Side-chain edits in a nanobody against an S1 motif protein

The surface this binder covers combines strands, a helical stretch and neighbouring loops of an S1 motif domain-containing protein from Cyanophyceae. The binder is a 122-residue nanobody.

Target sequence: MDSTSSENIKSKYKLGQFVLGKVEFHTPFGVFVNIDDSSVKGLIKIPDFLDEGGMSPEMYPEIGTTIGAVVVGYNESNCREVYLSAKPSVLHKALVPLKIPALAS

Starting nanobody: EVQLVESGGGVVQPGGSLRLSCAASGFTSDFIFMYWYRQAAGIERELIASITAFGSAFYADSVKGRFTISRDNSENTMYLQMNSLRAEDTGLYYCVKLIPTSNEVSDDNYVWGQGTLVTVSS

Predicted starting complex, target first:
């Protein structure tokens, strides 16, 4: 694994960045999605789906579905893998403040 | 083309309840982020609740414990159950849907309904 490749991933997929991912497969610990034409994998771990309550594999988005998530980390042992969060609080922070028109006009 | 139509608004007394509905037409199977916003006269629009495709919800502090957002993917409909209503909950309630087409999200990716009016008065 090459430190240059790790730096390229961190440059392209910054912490806090919104990404679209297509669900590729389910695991007992989370969901893998394909990002950017399958060149990069995102992992949404079970705790990263909900702010509160229990998440279980039965609740996973269906394979082939496109979902939105936010980059929250990187797998330093696999430079083509990033960690994502689909928590509403994280999505809200990443999306809503940037897209709500100001009403003070 | 996706259109959003809110319903269920009306006049209620303080402490009362209302259930708002947001029907969406068009494509029905996506994991789409949905939101409820409200706007009182002379105030900025306020995000009050959001829900993801898998039912994970977020609430503004001002409504937490009183309002419940939910969705019915089989009918492509989102709901807002509003309990213990207060005068300050009066306003125009908008359903909003985010339909992203890329990693870059713009204002064009948000679809807004026309709003449904909620009036809480004695």
């Amino acid at each position: 694994m090459d430190s240059t490749s790790s730096e390229n991933i961190k440059s392209k997929y910054k912490l806090g960045q919104f990404v679209l991912g297509k669900v590729e497969f389910h695991t007992p610990f989370g969901v893998f999605v394909n990002i950017d034409d399958s060149s990069v994998k995102g992992l949404i771990k079970i705790p990263d789906f909900l702010d509160e309550g229990g998440m279980s594999p039965e609740m996973y988005p269906e394979i082939g579905t496109t979902i939105g998530a936010v980059v929250v980390g990187y797998n330093e042992s696999n430079c083509r893998e990033v960690y994502l969060s689909a928590k509403p609080s994280v999505l809200h922070k990443a999306l809503v403040p940037l897209k709500i028109p100001a009403l003070a006009s | 083309e996706v259109q959003l139509v809110e319903s269920g608004g009306g006049v209620v007394q303080p402490g009362g309840s209302l259930r708002l509905s947001c029907a969406a037409s068009g494509f029905t199977s996506d994991f789409i982020f949905m939101y409820w916003y409200r706007q009182a006269a002379g105030i900025e629009r306020e995000l009050i609740a959001s829900i993801t495709a898998f039912g994970s919800a977020f609430y503004a502090d001002s409504v937490k414990g009183r309002f419940t957002i939910s969705r019915d993917n089989s009918e492509n409909t989102m709901y807002l159950q509003m309990n213990s209503l207060r005068a300050e909950d009066t306003g125009l309630y908008y359903c909003v849907k985010l339909i992203p087409t890329s990693n870059e999200v713009s204002d064009d990716n948000y679809v807004w309904g026309q709003g449904t009016l909620v009036t809480v008065s004695s």

All structures and binding effects described here are computed, and none is measured in a laboratory. Numbering runs sequentially along each chain rather than by an antibody scheme, and residues belong to the nanobody unless marked as the target's. Each variant is compared with the parent sequence, the best design up to that point, and only edits that improve on it are carried forward.

Problem: Does A57->R/S102->W hurt the nanobody's predicted binding?

Solution: Yes, it hurts. A57 in CDR2 grazes target P88, and S102 in CDR3 grazes target F18 and L20. With both enlarged, the nanobody cannot be placed reliably. Crowding is plausible, but neither edit can be singled out.

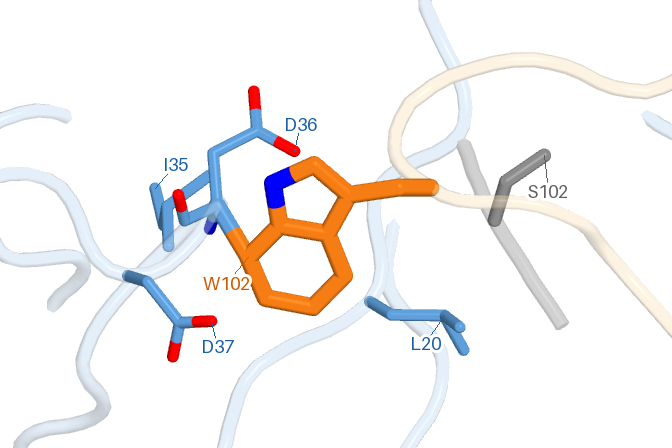
S102->W is shown with the old side chain in gray, the new one in orange and target L20, I35, D36 and D37 in blue. The close-ups each come from a single predicted structure, whose polar contacts are dashed; the discussion ignores those that don't recur across predictions.

Problem: Might S106->Y make this nanobody a weaker binder?

Solution: Not weaker, just equivalent in the prediction. Neither serine nor tyrosine holds a steady contact from this CDR3 position, and new packing between D30 and target T66 brings no evident benefit.

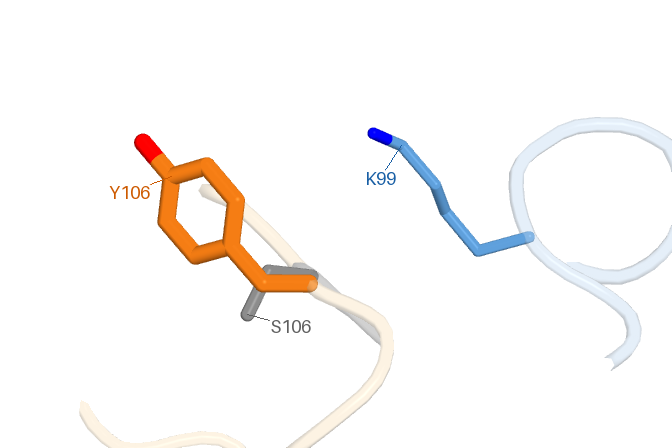
S106->Y is shown with target K99.

Problem: Does the F58->Y variant outperform the parent sequence at binding?

Solution: No, they are predicted to perform alike. F58 in CDR2 rests against target S89, and tyrosine against target P88 and S89. The shared aromatic ring probably does the same job in both.

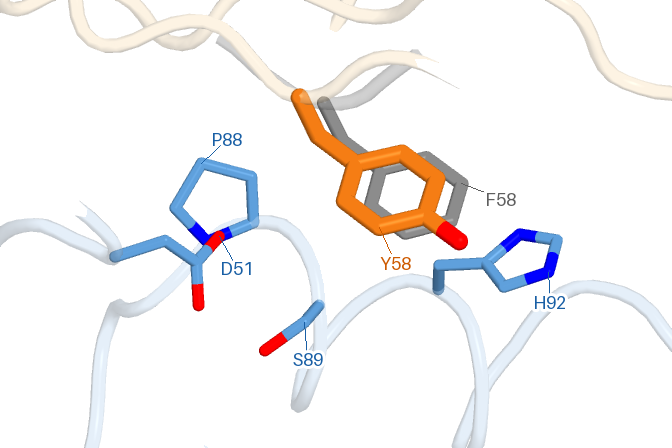
F58->Y is shown with target D51, P88, S89 and H92.

Problem: Does A53->N hurt predicted binding?

Solution: No, it helps. Alanine at this CDR2 position has no lasting contact, whereas asparagine hydrogen-bonds to the backbone of target T66. Its amide appears to have the reach and polarity to engage that strand. Elsewhere, I32 gains packing against target T66, and S50 a hydrogen bond to target H92. The edit joins the parent sequence.

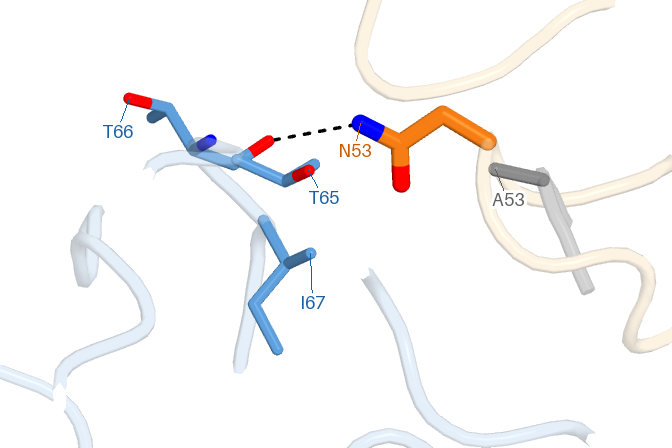
A53->N is shown with target T65, T66 and I67.

Problem: Might S50->K/F58->Y make the nanobody a weaker binder?

Solution: Yes, it is predicted to be weaker. In CDR2, lysine only brushes target H92, to which serine hydrogen-bonds. F58 lies against target P88 and H92 in the current parent sequence, but Y58 finds no stable partner. The nanobody shifts, and I32 loses target L20, T66 and I67. Since F58->Y alone is neutral in an earlier background, the long, charged lysine is the likelier cause, though it is not tested alone.

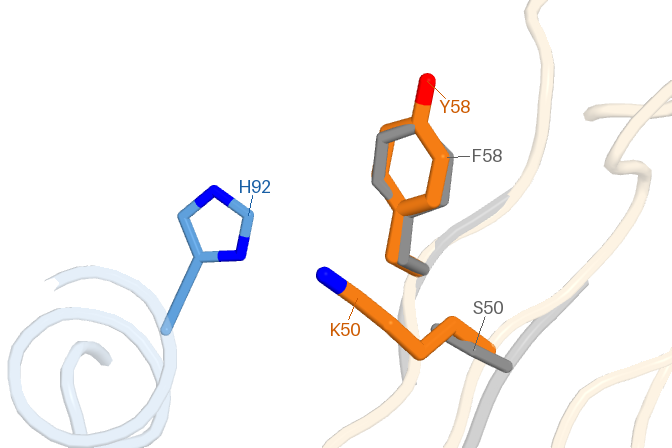
S50->K/F58->Y is shown with target H92, the old binder overlaid on the new pose.

Problem: Does the P100->W variant outperform the parent sequence?

Solution: No, it is predicted to underperform. P100 in CDR3 sits against target F18 and L20, while tryptophan meets target L20 and T66. N103 loses its hold on target V19 and the L20 backbone, and S50 its bond to target H92. The large indole may displace a loop that compact proline keeps seated.

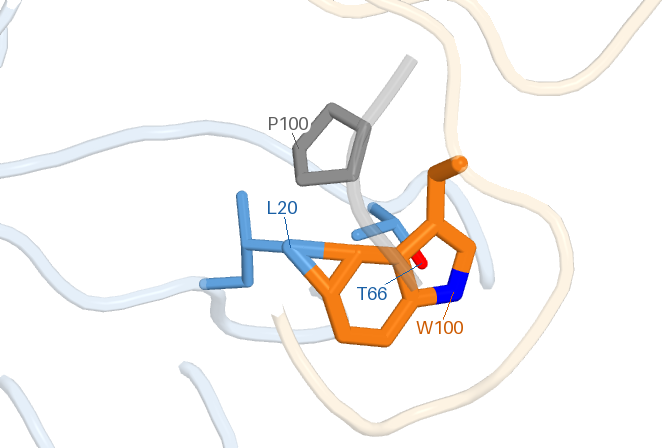
P100->W is shown with target L20 and T66, the old binder overlaid on the new pose.

Problem: Does F54->N hurt predicted binding?

Solution: Yes, it hurts severely. F54 in CDR2 nestles among target F49, P61, I67 and A86, and with asparagine no reliable binding arrangement emerges. A smaller, polar amide presumably cannot replace the ring in this hydrophobic pocket.

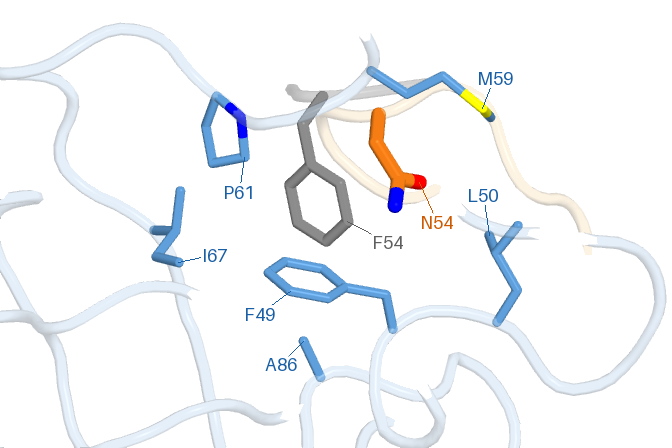
F54->N is shown with target F49, L50, M59, P61, I67 and A86.

Problem: Might L98->Y weaken binding to the target?

Solution: No, modelled binding is equivalent. Leucine in CDR3 just reaches target L95, whereas tyrosine presses against target F18 and L95. Y110 gains a hydrogen bond to the backbone of target L95, but S50 loses its bond to target H92, so gains and losses may cancel.

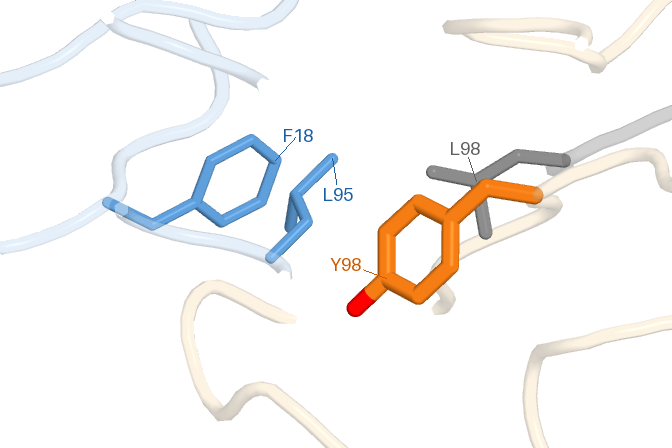
L98->Y is shown with target F18 and L95.

Problem: Does the N103->V variant outperform the parent sequence?

Solution: No, its computed binding is poorer. N103 in CDR3 lies against target V19 and hydrogen-bonds to target D36 and the backbone of target L20. Valine's side chain cannot form such bonds and only skims target L20, which likely explains the decline. P100 also loses target L20 and W112 loses target I100, although F33 gains target F18.

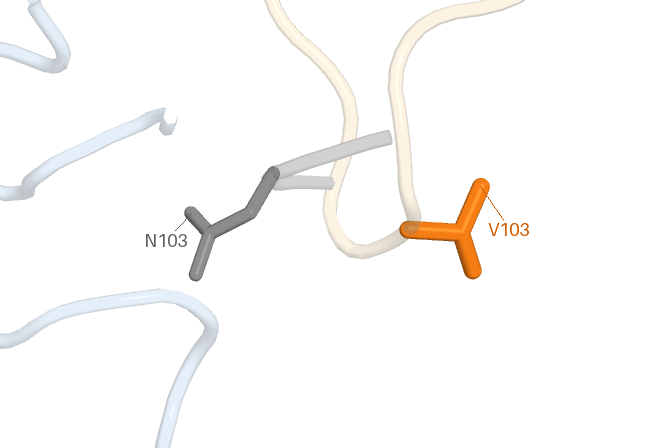
N103->V is shown with the old binder overlaid on the new pose and no target residue near enough to draw.

Problem: Does D107->P/Y110->F hurt predicted binding?

Solution: No, it is essentially unchanged. In CDR3, position 107 trades packing against target K99 for a light touch on target L98, while position 110 settles more closely onto that same leucine. Neither the aspartate's charge nor the tyrosine's hydroxyl seems essential, though the edits could offset each other.

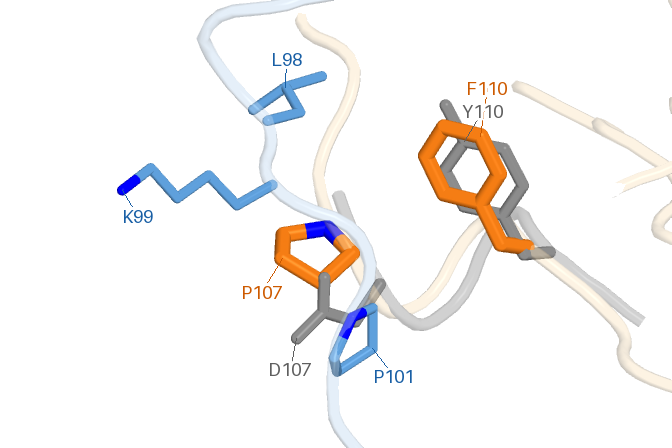
D107->P/Y110->F is shown with target L98, K99 and P101.

Problem: Might S56->G/A57->T make the nanobody a weaker binder?

Solution: Not weaker; it is predicted to be stronger, in fact. S56 in CDR2 hydrogen-bonds to the backbone of target F49 and leans on target P88, whereas glycine only grazes target L50 and P88. Threonine keeps alanine's faint contact with target P88 and adds another with target D51. These contacts do not explain the gain, and neither edit can take sole credit. Both join the parent sequence.

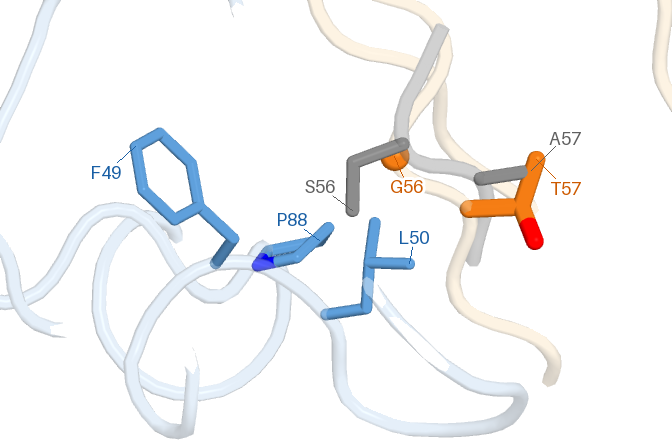
S56->G/A57->T is shown with target F49, L50 and P88.

Problem: Does the I32->T/G56->L variant outperform the parent sequence?

Solution: No, it is predicted to underperform by a wide margin. I32 in CDR1 covers target L20, T66 and I67, and threonine holds none of them. L56 packs against target F49 and L50, where glycine makes little contact. F54 trades target A86 for I67, and F31 gains target T66 and I67. Lost hydrophobic packing at 32, added bulk near F54, or both could be responsible.

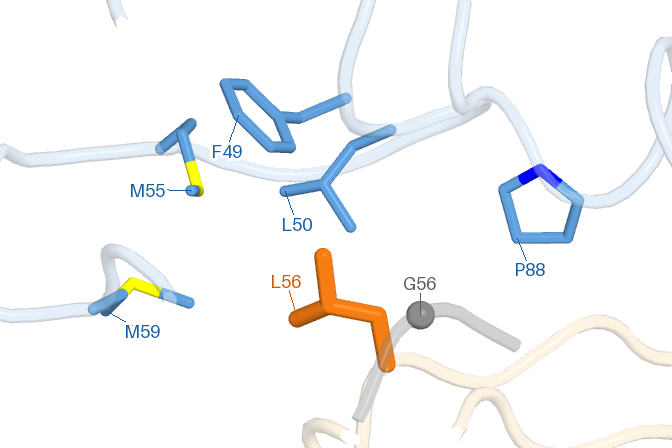
G56->L is shown with target F49, L50, M55, M59 and P88.

Problem: Does Y110->W hurt predicted binding?

Solution: No, it stays about the same. Tyrosine brushes target L95, while the broader tryptophan lies against target L95 and P97. F58 meanwhile loses target P88. This CDR3 position seems to accept different aromatic rings without rewarding extra size.

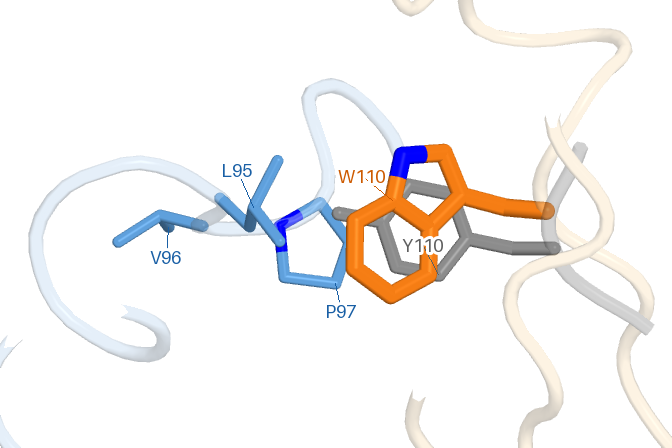
Y110->W is shown with target L95, V96 and P97.

Problem: Might S102->V weaken binding to the target?

Solution: Yes, modelled binding is weaker. Serine lightly touches target F18 and L20, and valine only the latter. The larger losses are next door: P100 leaves target F18, and N103 leaves target V19 and the L20 backbone. A small polar residue at 102 may help CDR3 sit properly, which would also fit the earlier variant containing S102->W.

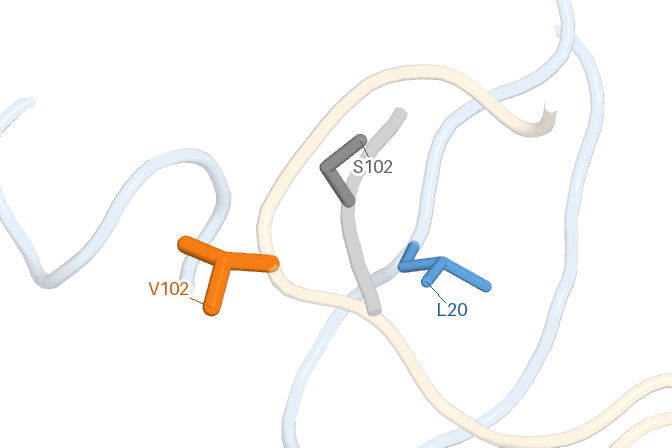
S102->V is shown with target L20.

Problem: Does the L98->W variant outperform the parent sequence?

Solution: No, it underperforms in the prediction. Leucine here rests on target L95, but tryptophan reaches over to target F18 and L20. F33 gains target F18 while P100 loses it, and N103 loses target V19 and its bond to the L20 backbone. Since tyrosine is tolerated earlier, the still larger indole may exceed the room available beside the rest of CDR3.

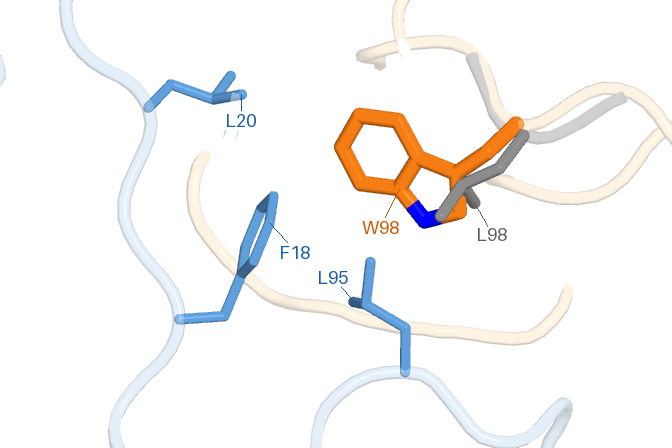
L98->W is shown with target F18, L20 and L95.

Problem: Does Y35->D hurt predicted binding?

Solution: No, it helps. Tyrosine in CDR1 makes only glancing contact with target H92 and L95, whereas aspartate hydrogen-bonds to target H92. A short carboxylate probably suits the histidine better than a loosely placed ring does. I32 also gains target G68, while F58 loses target H92. The edit joins the parent sequence.

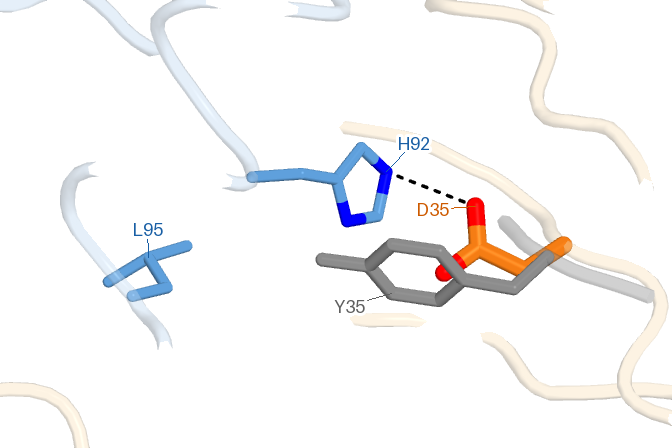
Y35->D is shown with target H92 and L95.

Problem: Might P100->V/Y110->A make the nanobody a weaker binder?

Solution: Yes, it is expected to be weaker. Position 100 moves from target F18 and L20 to target T66, and alanine gives up the tyrosine's packing against target L98. V105 gains target L20, but N103 loses target V19 and its hydrogen bonds to target L20 and D36. CDR3 appears to be unseated, and either edit could contribute.

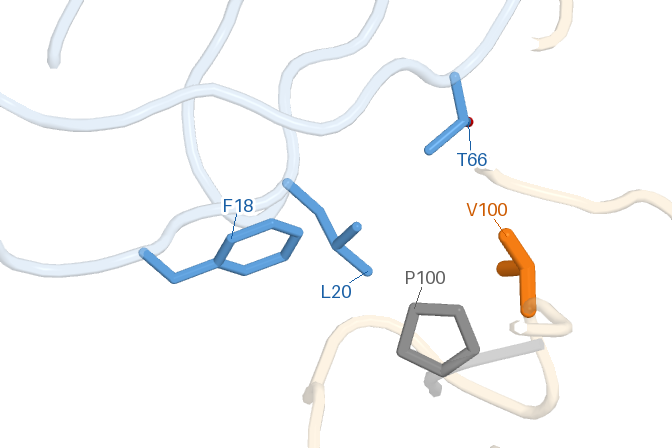
P100->V is shown with target F18, L20 and T66.

Problem: Does the Y110->V variant outperform the parent sequence?

Solution: No, it is predicted to underperform. Valine scarcely reaches target L98, on which tyrosine rests. Y37 gains a hydrogen bond to target K99, but I32, P100 and N103 lose packing against target G68, L20 and V19, respectively. Variants with phenylalanine or tryptophan here hold level, while those with alanine or valine fall behind, suggesting that the position needs an aromatic ring's reach.

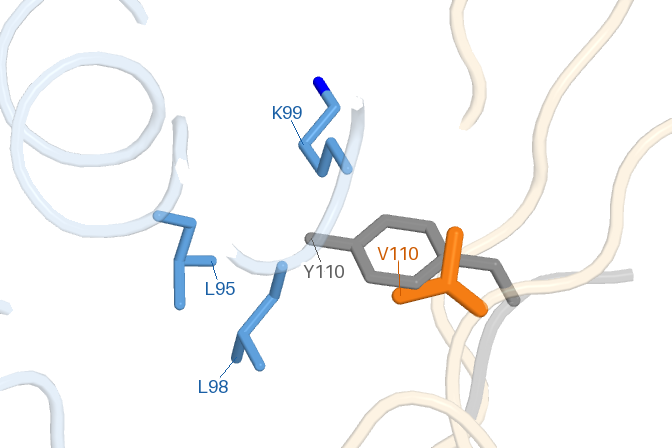
Y110->V is shown with target L95, L98 and K99.

The best design overall carries Y35->D/A53->N/S56->G/A57->T. Its predicted binding is far better than that of the starting nanobody, and its interface is modelled with confidence.

Final sequence: EVQLVESGGGVVQPGGSLRLSCAASGFTSDFIFMDWYRQAAGIERELIASITNFGGTFYADSVKGRFTISRDNSENTMYLQMNSLRAEDTGLYYCVKLIPTSNEVSDDNYVWGQGTLVTVSS

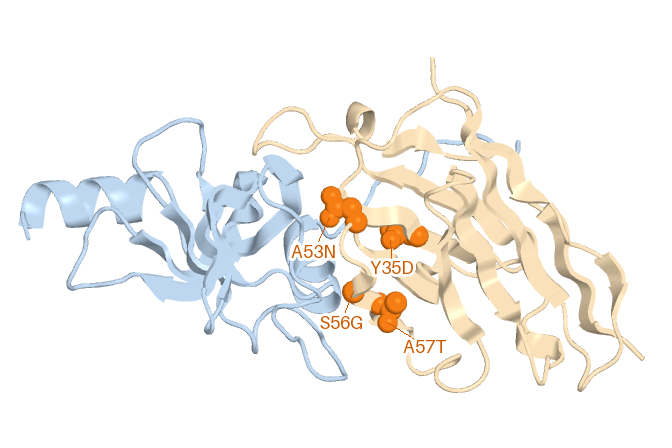
The whole final complex is shown with the target in pale blue, the nanobody in pale orange and the side chains that differ from the start as orange spheres.

For this target, the predictions favor hydrophobic packing supported by well-placed polar side chains. Aromatic F54 fills the pocket formed by target F49, M55, P61 and A86, and aliphatic I32 covers the strands at target L20 and T66 to G68. F33 and F58 lay rings against the target's helical stretch. Short hydrogen-bonding residues complete the fit: D35 and S50 engage target H92, N53 the backbone of target T66, and N103 both target D36 and the backbone of target L20.

The predictions also favor G56 paired with T57, proline at 100, serine at 102 and an aromatic residue at 110. They disfavor a small polar replacement for F54, valine at 102 or 103, and tryptophan at 98 or 100. Lysine at 50, threonine at 32, leucine at 56 and arginine at 57 deserve caution, though each appears only alongside another edit. Added packing in CDR3 brings no predicted benefit when it comes at the cost of N103's hold on the target strand.